# Editing a minibinder against prefoldin subunit alpha

Target, prefoldin subunit alpha from a Thermoproteota archaeon: MYDLNLTYLVTYSSWEEKELSSGGAAEDLETLSAIYRALVDEANRLNMIINDLVRSKETLRSLKSLRDKKEGVERMIVPAGSFIGLLVENVNPERVLVLLGSNVYAEMSLERAIEELDSRIEQGQKALESIQSQINQIEEKINVAMRKAQKGTKSKSSS

Starting binder, 63 residues: MTKEEKAKKIQELAKEFIEKYPEYELNFQYQIDEDGNLVTIAVISFKSPEHLKEFTELIAKAQ

The predicted pose of the binder on its target:
Amino acid sequence: MYDLNLTYLVTYSSWEEKELSSGGAAEDLETLSAIYRALVDEANRLNMIINDLVRSKETLRSLKSLRDKKEGVERMIVPAGSFIGLLVENVNPERVLVLLGSNVYAEMSLERAIEELDSRIEQGQKALESIQSQINQIEEKINVAMRKAQKGTKSKSSS
Amino acid sequence: MTKEEKAKKIQELAKEFIEKYPEYELNFQYQIDEDGNLVTIAVISFKSPEHLKEFTELIAKAQ
């Protein structure tokens, strides 16, 4: 769930090439609708990942604010599930762990972690814009297919 | 690939990375996962943004 990476983003970008290259001659509303639903599902998943990254960055900014005010972070409650919290003493706000993959973390400074999350958010937002553009394109193809079916014609002109 | 198989693959990549750049170590820490189980995670303290990027891309290709 937390693994935003380049392979995931690239895989979604290449999906459009496969589906669209086969669909033009068929003009099948069911096929176009399936592509549409898949794109919307992927946009929703990507939004969830971006929101997680943004929340993680807000946590880091809160820690940075405490550090910059020279307030000690002697005790902090870290949630462990919904109903308990662990009392953690002597929290070090200078070094944080950023998830790279399932069970591997990078230790880095608070500033570097913020920069890393910013970069991943930017990459995610660009991928989302690409998916949204693909959604718009498939919507137009659906509209054309619906208008074509209503007119019963074999020829069309569109822009 | 199962959750366990993916985690094993990623840790193998981390070991290979440490062999390539021996200035780093794998440091193991405990974590309580989302199911409440005590598990071990691997931590790398990167000294270079370029090495961090290289490892991140390696992990991305493996997934």

The site centres on a target hairpin, where Leu97 and Leu100 lead through a turn at Gly101 to Asn103 into a strand running from Val104 to Met108. Nearby helices carry Leu6, Arg112, Glu116 and Arg120.

The binder's second strand pairs with this hairpin, Ala42 and Ile44 making backbone hydrogen bonds to target Asn103, Tyr105 and Glu107. Binder Phe46, Leu52 and Phe55 gather around target Leu100, while the binder's first helix lies against the turn.

All structures and effects described here come from computer prediction, and none is confirmed by experiment. Every edit is to the binder, and each variant is compared with the current lead, initially the starting design.

## Phenylalanine 46 to tyrosine

Computed binding is essentially unchanged, and the edit is not kept. In the loop after the second strand, Phe46 rests on target Leu100 and Ala106. Tyrosine instead lies against Met108 and Arg112, hydrogen bonding to Arg112 and, through its backbone, to Glu107. The first helix loses some contacts with the turn, so gains and losses may cancel.

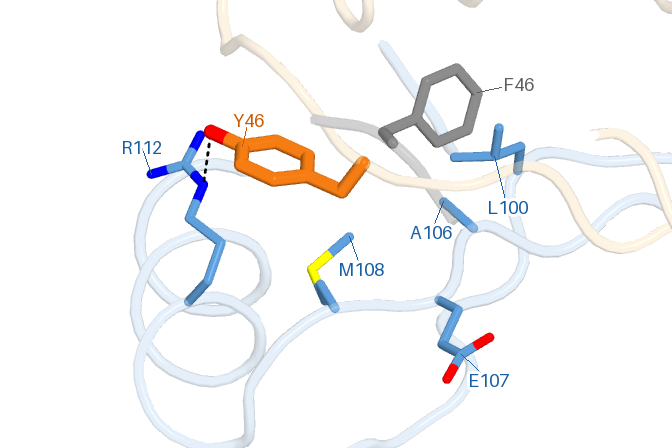
Phenylalanine 46 (old side chain, gray) to tyrosine (new, orange), with target Leu100, Ala106, Met108 and Arg112 in blue. Here and below, any dashes link polar atoms that lie close in one sampled model; the discussion ignores those that don't recur across predictions.

## Isoleucine 44 to threonine and phenylalanine 55 to tyrosine

Predicted affinity decreases sharply, and the model finds no reliable placement for the binder. In the current lead, Ile44 pairs with the target strand and Phe55, on the second helix, covers target Leu100 and Val104. Both edits bring a hydroxyl into largely nonpolar surroundings, a plausible cost that cannot be assigned to either alone.

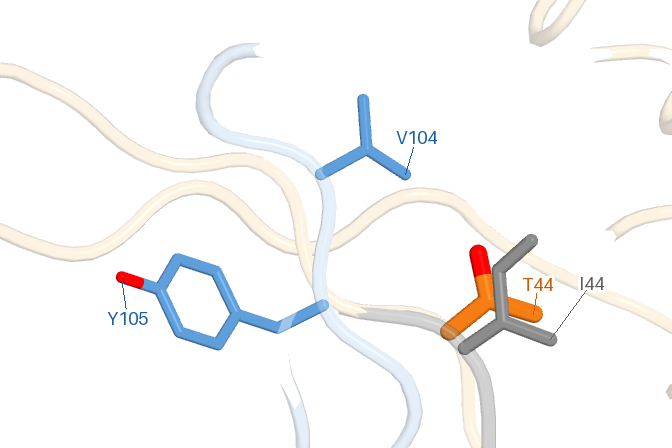
Isoleucine 44 to threonine, beside target Val104 and Tyr105.

## Isoleucine 10 to lysine

Computed binding goes down steeply. Ile10, on the first helix, sits against target Gly101 and Val104, whereas the lysine variant yields no dependable complex. A long, charged side chain is probably hard to accommodate where the helix closes over the turn.

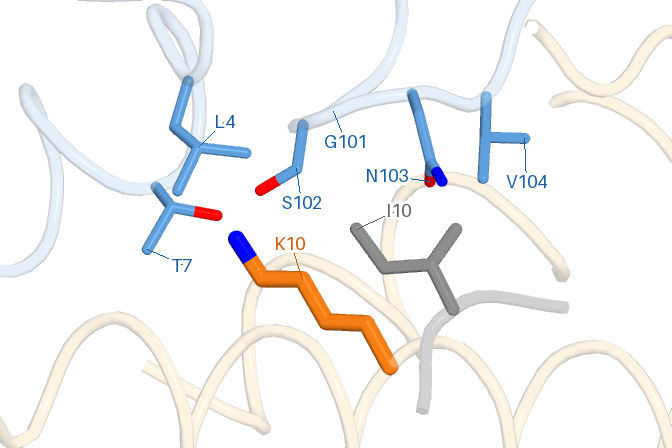
Isoleucine 10 to lysine, with target Gly101, Ser102, Asn103 and Val104.

## Leucine 52 to valine

Predicted affinity holds steady, and the current lead stays. Leu52, on the second helix, presses against target Leu100, while the shorter valine only grazes Leu100 and Glu116. New contacts from binder Pro49 to target Arg112 and binder Thr56 to target Leu6 may compensate.

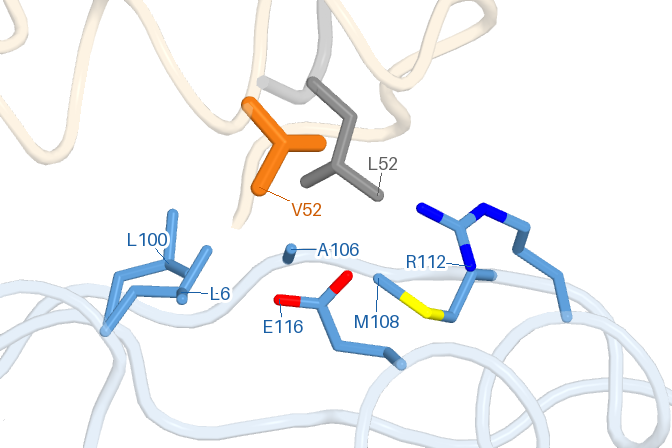
Leucine 52 to valine, near target Leu100 and Glu116.

## Isoleucine 41 to glutamine, leucine 52 to threonine and glutamine 63 to isoleucine

Computed binding goes down, and the binder's position becomes uncertain. In the current lead, Ile41 lies on target Tyr105 and Leu52 on Leu100, while the terminal Gln63 hardly reaches the target. Making those nonpolar contacts polar is a likely cause, though the edits are not separated.

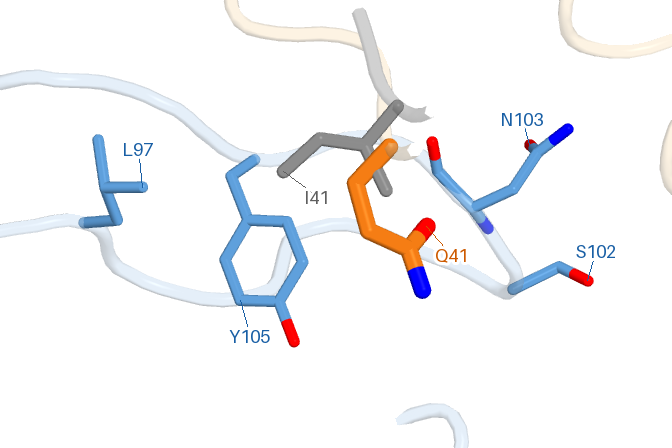
Isoleucine 41 to glutamine, near target Asn103 and Tyr105.

## Glutamate 19 to lysine and serine 45 to arginine

Predicted affinity increases, and this variant becomes the current lead. Position 19, on the first helix, has no lasting target contact in either form. On the pairing strand, Ser45 hydrogen bonds to target Glu107; arginine lies along that glutamate, although it also nears the like-charged Arg95. Binder Ile32 and Ile59 gain contacts with target Ala80 and Leu100, respectively. Charge complementarity with Glu107 is a reasonable explanation, but Lys19 may also contribute.

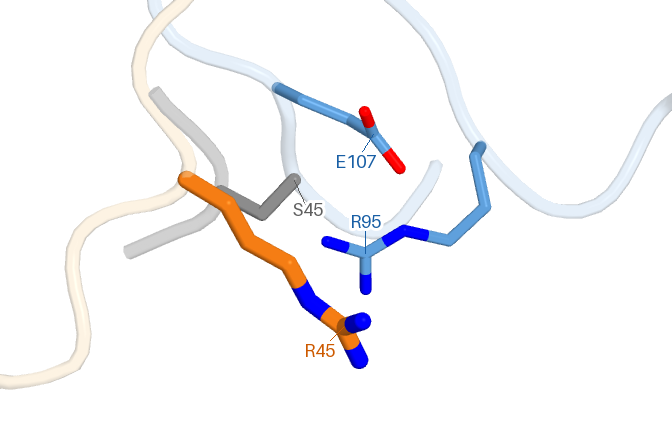
Serine 45 to arginine, with target Arg95 and Glu107.

## Phenylalanine 46 to glycine and phenylalanine 55 to tyrosine

Here computed binding goes down. Glycine gives up the ring that covers target Leu100 and Ala106, and the binder shifts on the target. Tyr55 still meets Leu100 and Val104, as phenylalanine does. The missing ring is the more visible loss, but Tyr55 also appears in an earlier variant with lower predicted affinity and may share the cost.

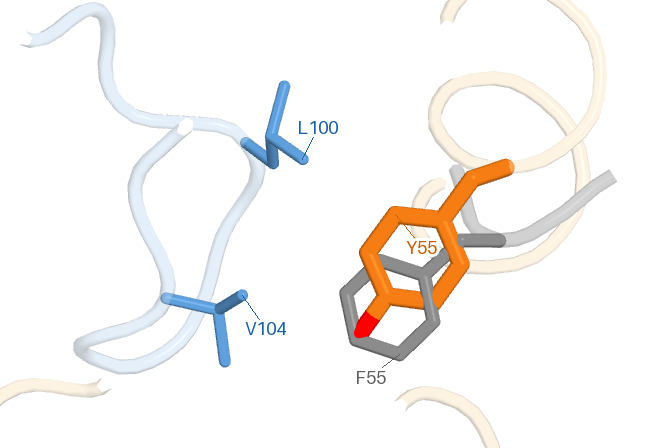
Phenylalanine 55 to tyrosine, with target Leu100 and Val104.

## Leucine 52 to tyrosine

Computed binding goes up with this single edit, giving a new current lead. Tyrosine keeps leucine's contact with target Leu100 and extends to the neighbouring helix, lying against Glu116 and hydrogen bonding to Glu116 and Arg120. It appears to suit a boundary between nonpolar and charged surface: the ring covers the leucine, while the hydroxyl can both donate and accept hydrogen bonds.

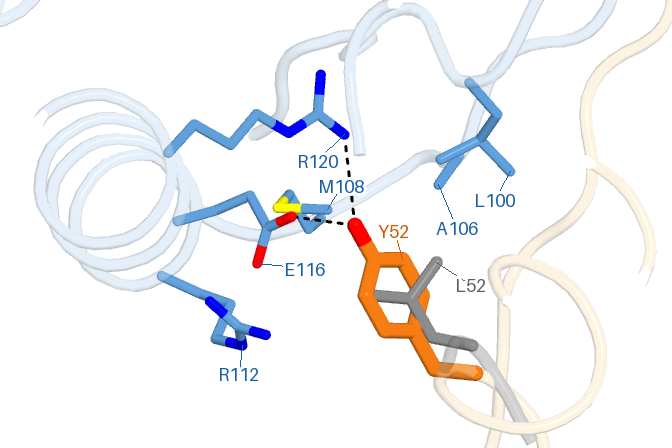
Leucine 52 to tyrosine, with target Leu100, Glu116 and Arg120.

## Glutamine 31 to glycine and tyrosine 52 to phenylalanine

Predicted affinity decreases. Phe52 fits against target Leu100, Ala106, Met108 and Glu116 but lacks the hydrogen bonds to Glu116 and Arg120. Glycine removes the hydrogen bond from Gln31 to target Tyr105 and may loosen the binder's first strand. The result is consistent with a role for these polar contacts, without showing which matters more.

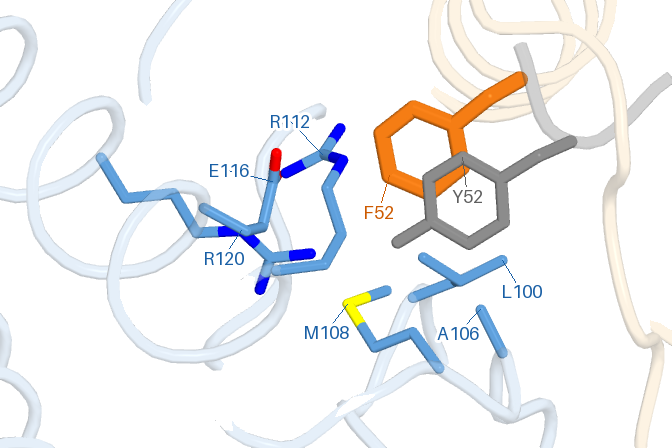
Tyrosine 52 to phenylalanine, among target Leu100, Met108, Glu116 and Arg120.

## Alanine 14 to glutamate and arginine 45 to histidine

A large decrease in predicted affinity follows. Ala14, on the first helix, only brushes target Val104, whereas glutamate puts a charged side chain against it, and binder Ile10 loses its contacts with Gly101 and Val104. Histidine scarcely reaches target Glu107, which arginine lies along. Either crowding near the turn or the lost charge complementarity could be responsible.

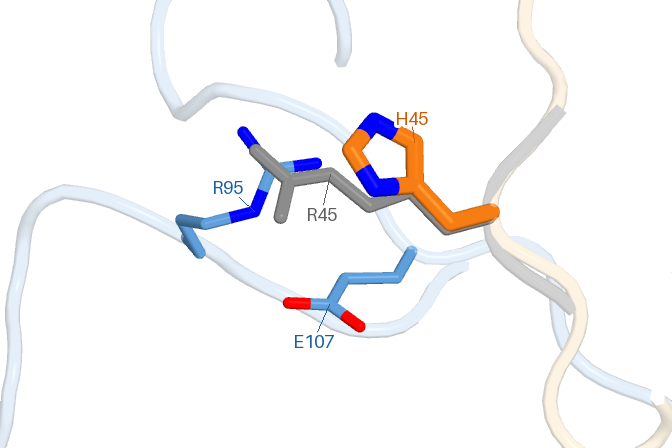
Arginine 45 to histidine, with target Arg95 and Glu107.

## Isoleucine 10 to asparagine, isoleucine 32 to histidine and tyrosine 52 to aspartate

Computed binding goes down markedly. Asn10 only skims the turn that isoleucine rests on, and His32, on the first strand, loses target Ala80 and Leu86. Asp52 meets Arg112 but abandons Leu100, Glu116 and Arg120. The binder shifts, and its Phe46 also leaves Leu100. The combined loss of nonpolar contact and hydrogen bonds probably outweighs any attraction to Arg112.

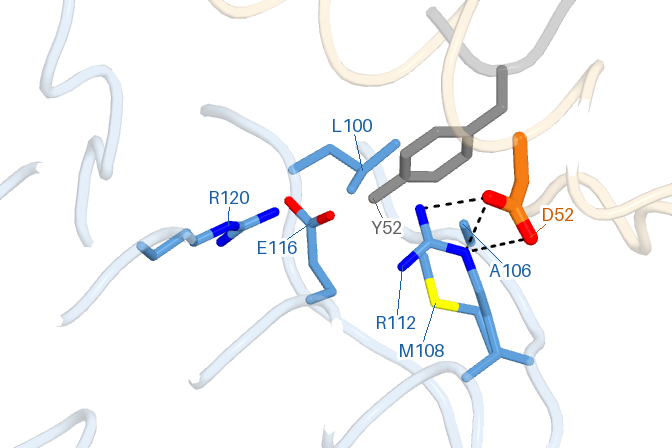
Tyrosine 52 to aspartate, with target Leu100, Arg112, Glu116 and Arg120.

## Isoleucine 10 to alanine

Predicted affinity barely moves, and the edit is set aside. Alanine makes only glancing contact with the target turn, but binder Thr56 reaches Leu100 and binder Ile59 reaches Gly101 and Val104. Isoleucine's bulk thus seems dispensable, suggesting that lysine's cost here comes from its charge or length.

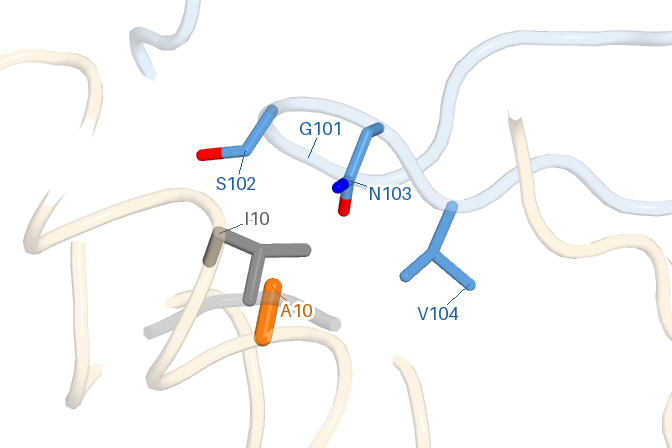
Isoleucine 10 to alanine, beside target Gly101 through Val104.

## Lysine 6 to leucine, isoleucine 41 to valine and alanine 42 to phenylalanine

With these edits, computed binding goes down. Leu6, on the binder's first helix, lies against target Asp3, which lysine barely reaches. Val41 retains target Tyr105 and adds Asn103, and Phe42 preserves the backbone pairing. The contacts offer no clear explanation, though a large ring at position 42 might strain the binder's own packing.

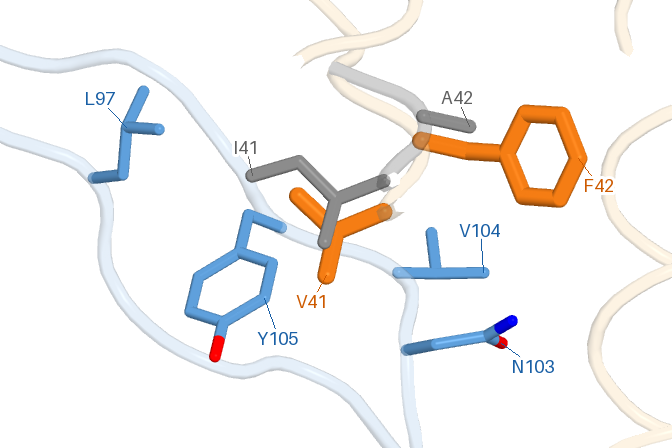
Alanine 42 to phenylalanine and isoleucine 41 to valine, with target Asn103, Val104 and Tyr105.

## Isoleucine 18 to valine

Computed binding stays level, as does the choice of lead. Neither side chain at this first-helix position makes sustained contact with the target, so removing a carbon plausibly matters little.

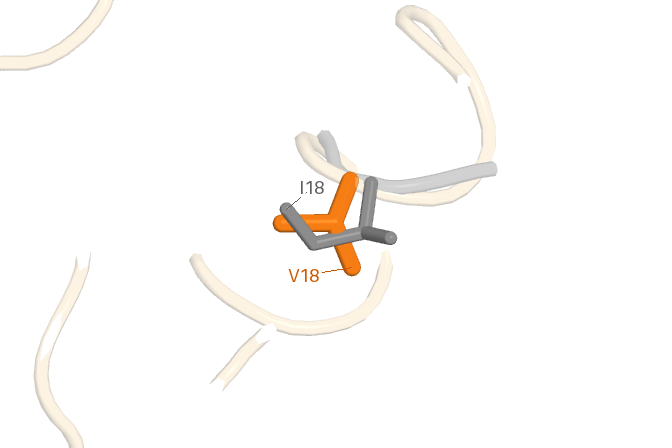
Isoleucine 18 to valine, with no target residue close enough to show.

## Isoleucine 10 to valine, glutamine 11 to arginine and glutamine 63 to methionine

Predicted affinity is about the same, and none of these edits is retained. Valine keeps isoleucine's contacts with target Gly101, Ser102 and Val104. Arg11 hydrogen bonds to target Asn103, where glutamine simply rests against it, and Met63 remains peripheral, grazing Thr7. An added hydrogen bond does not guarantee a predicted gain, perhaps because water competes for it.

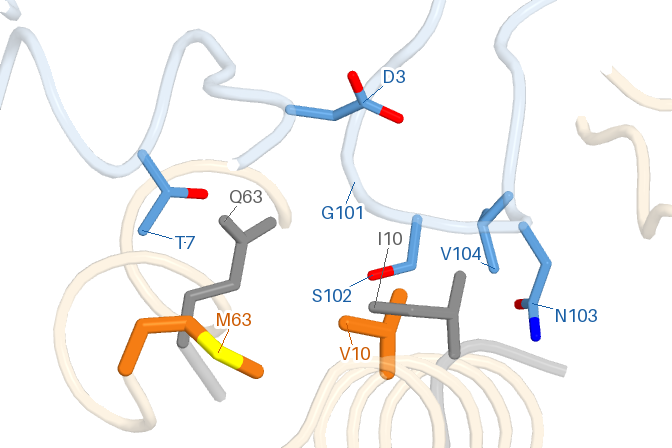
Isoleucine 10 to valine and glutamine 63 to methionine, with target Thr7, Gly101, Ser102 and Val104.

## Isoleucine 44 to leucine

No appreciable change in computed binding results, and isoleucine stays. Leucine maintains the backbone hydrogen bonds to target Tyr105 and Glu107. These do not involve the side chain, which may explain why a similarly sized nonpolar residue serves equally well.

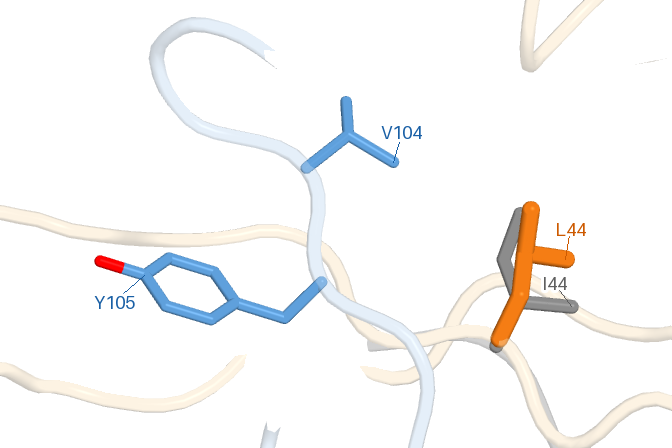
Isoleucine 44 to leucine, beside target Val104 and Tyr105.

## Isoleucine 10 to alanine, tyrosine 24 to valine and tyrosine 30 to proline

Predicted affinity increases, making this variant the current lead. Ala10 again touches the turn more lightly than isoleucine. Binder Ala7 gains contact with target Asn103, and binder Ala42 and Ile44 settle against Val104, while Ile32 leaves target Ala80 and Leu86. Positions 24, in a loop, and 30, in the first strand, have no stable target contact before or after. Since Ala10 alone is neutral, one or both probably contribute indirectly, perhaps by adjusting the binder's fold.

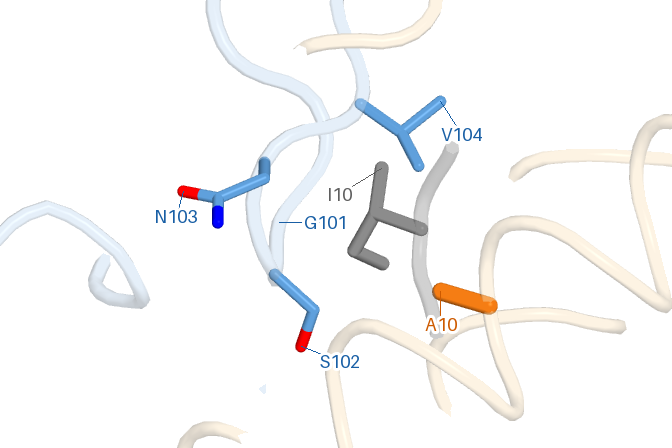
Isoleucine 10 to alanine, with target Gly101, Ser102 and Val104.

## Threonine 56 to arginine and alanine 60 to glycine

Computed binding remains much as it is, so the current lead stands. On the second helix, Thr56 meets target Leu6 and Leu100; arginine keeps only Leu100 and approaches the like-charged Arg120. Gly60 loses a faint contact with target Thr7. Binder Ile59 gains Leu100, possibly offsetting these changes.

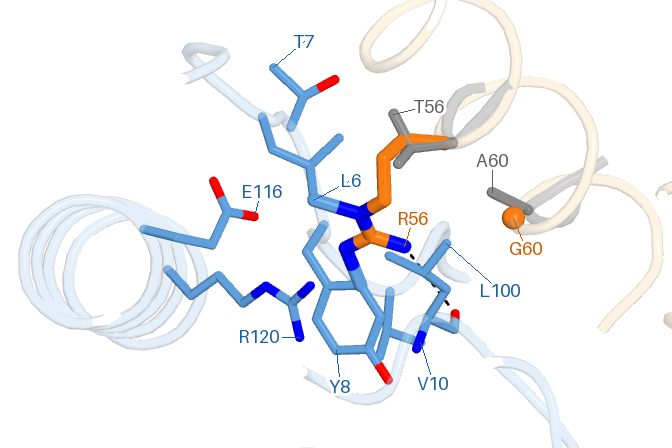
Threonine 56 to arginine and alanine 60 to glycine, near target Leu6, Thr7, Leu100 and Arg120.

## The resulting design

Best design overall: MTKEEKAKKAQELAKEFIKKYPEVELNFQPQIDEDGNLVTIAVIRFKSPEHYKEFTELIAKAQ

It carries Ala10, Lys19, Val24, Pro30, Arg45 and Tyr52. Its predicted affinity is far higher than the starting design's, and its interface is modelled with confidence, including a salt bridge from binder Arg45 to target Glu107.

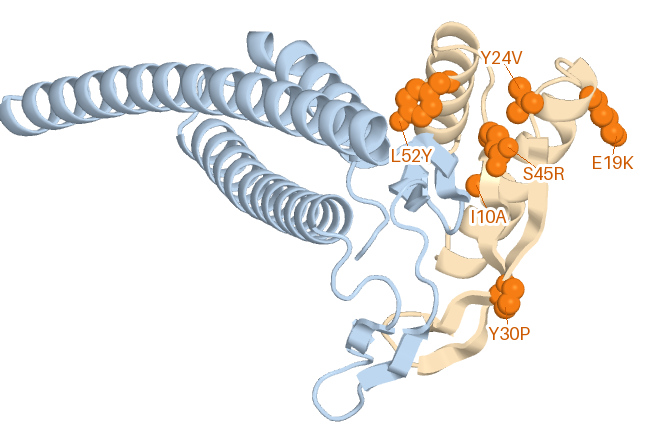
The whole final complex, with the target pale blue, the binder pale orange and side chains that differ from the start as orange spheres.

## What the target wants

The predictions favor a binder strand paired with target Asn103, Tyr105 and Glu107 through positions 42 and 44, with alanine at 42 and isoleucine or leucine at 44. Beside it, binder Ile41 and Gln31 engage target Tyr105, Val43 covers Leu97, and Arg45 complements Glu107.

Target Leu100 and Val104 call for nonpolar cover, supplied chiefly by binder Phe46 and Phe55, with tyrosine tolerated at 46. The best-isolated predicted gain is tyrosine at 52, which spans Leu100 and the charged pair Glu116 and Arg120. At the turn, position 10 accepts alanine, valine or isoleucine.

The predictions argue most directly against lysine at 10. More tentatively, because the edits come in combination, they disfavor glutamate at 14, polar residues at 10, 41 and 44, a bulky ring at 42, histidine at 45, glycine at 31 or 46, tyrosine at 55, and giving up the tyrosine ring or its hydroxyl at 52.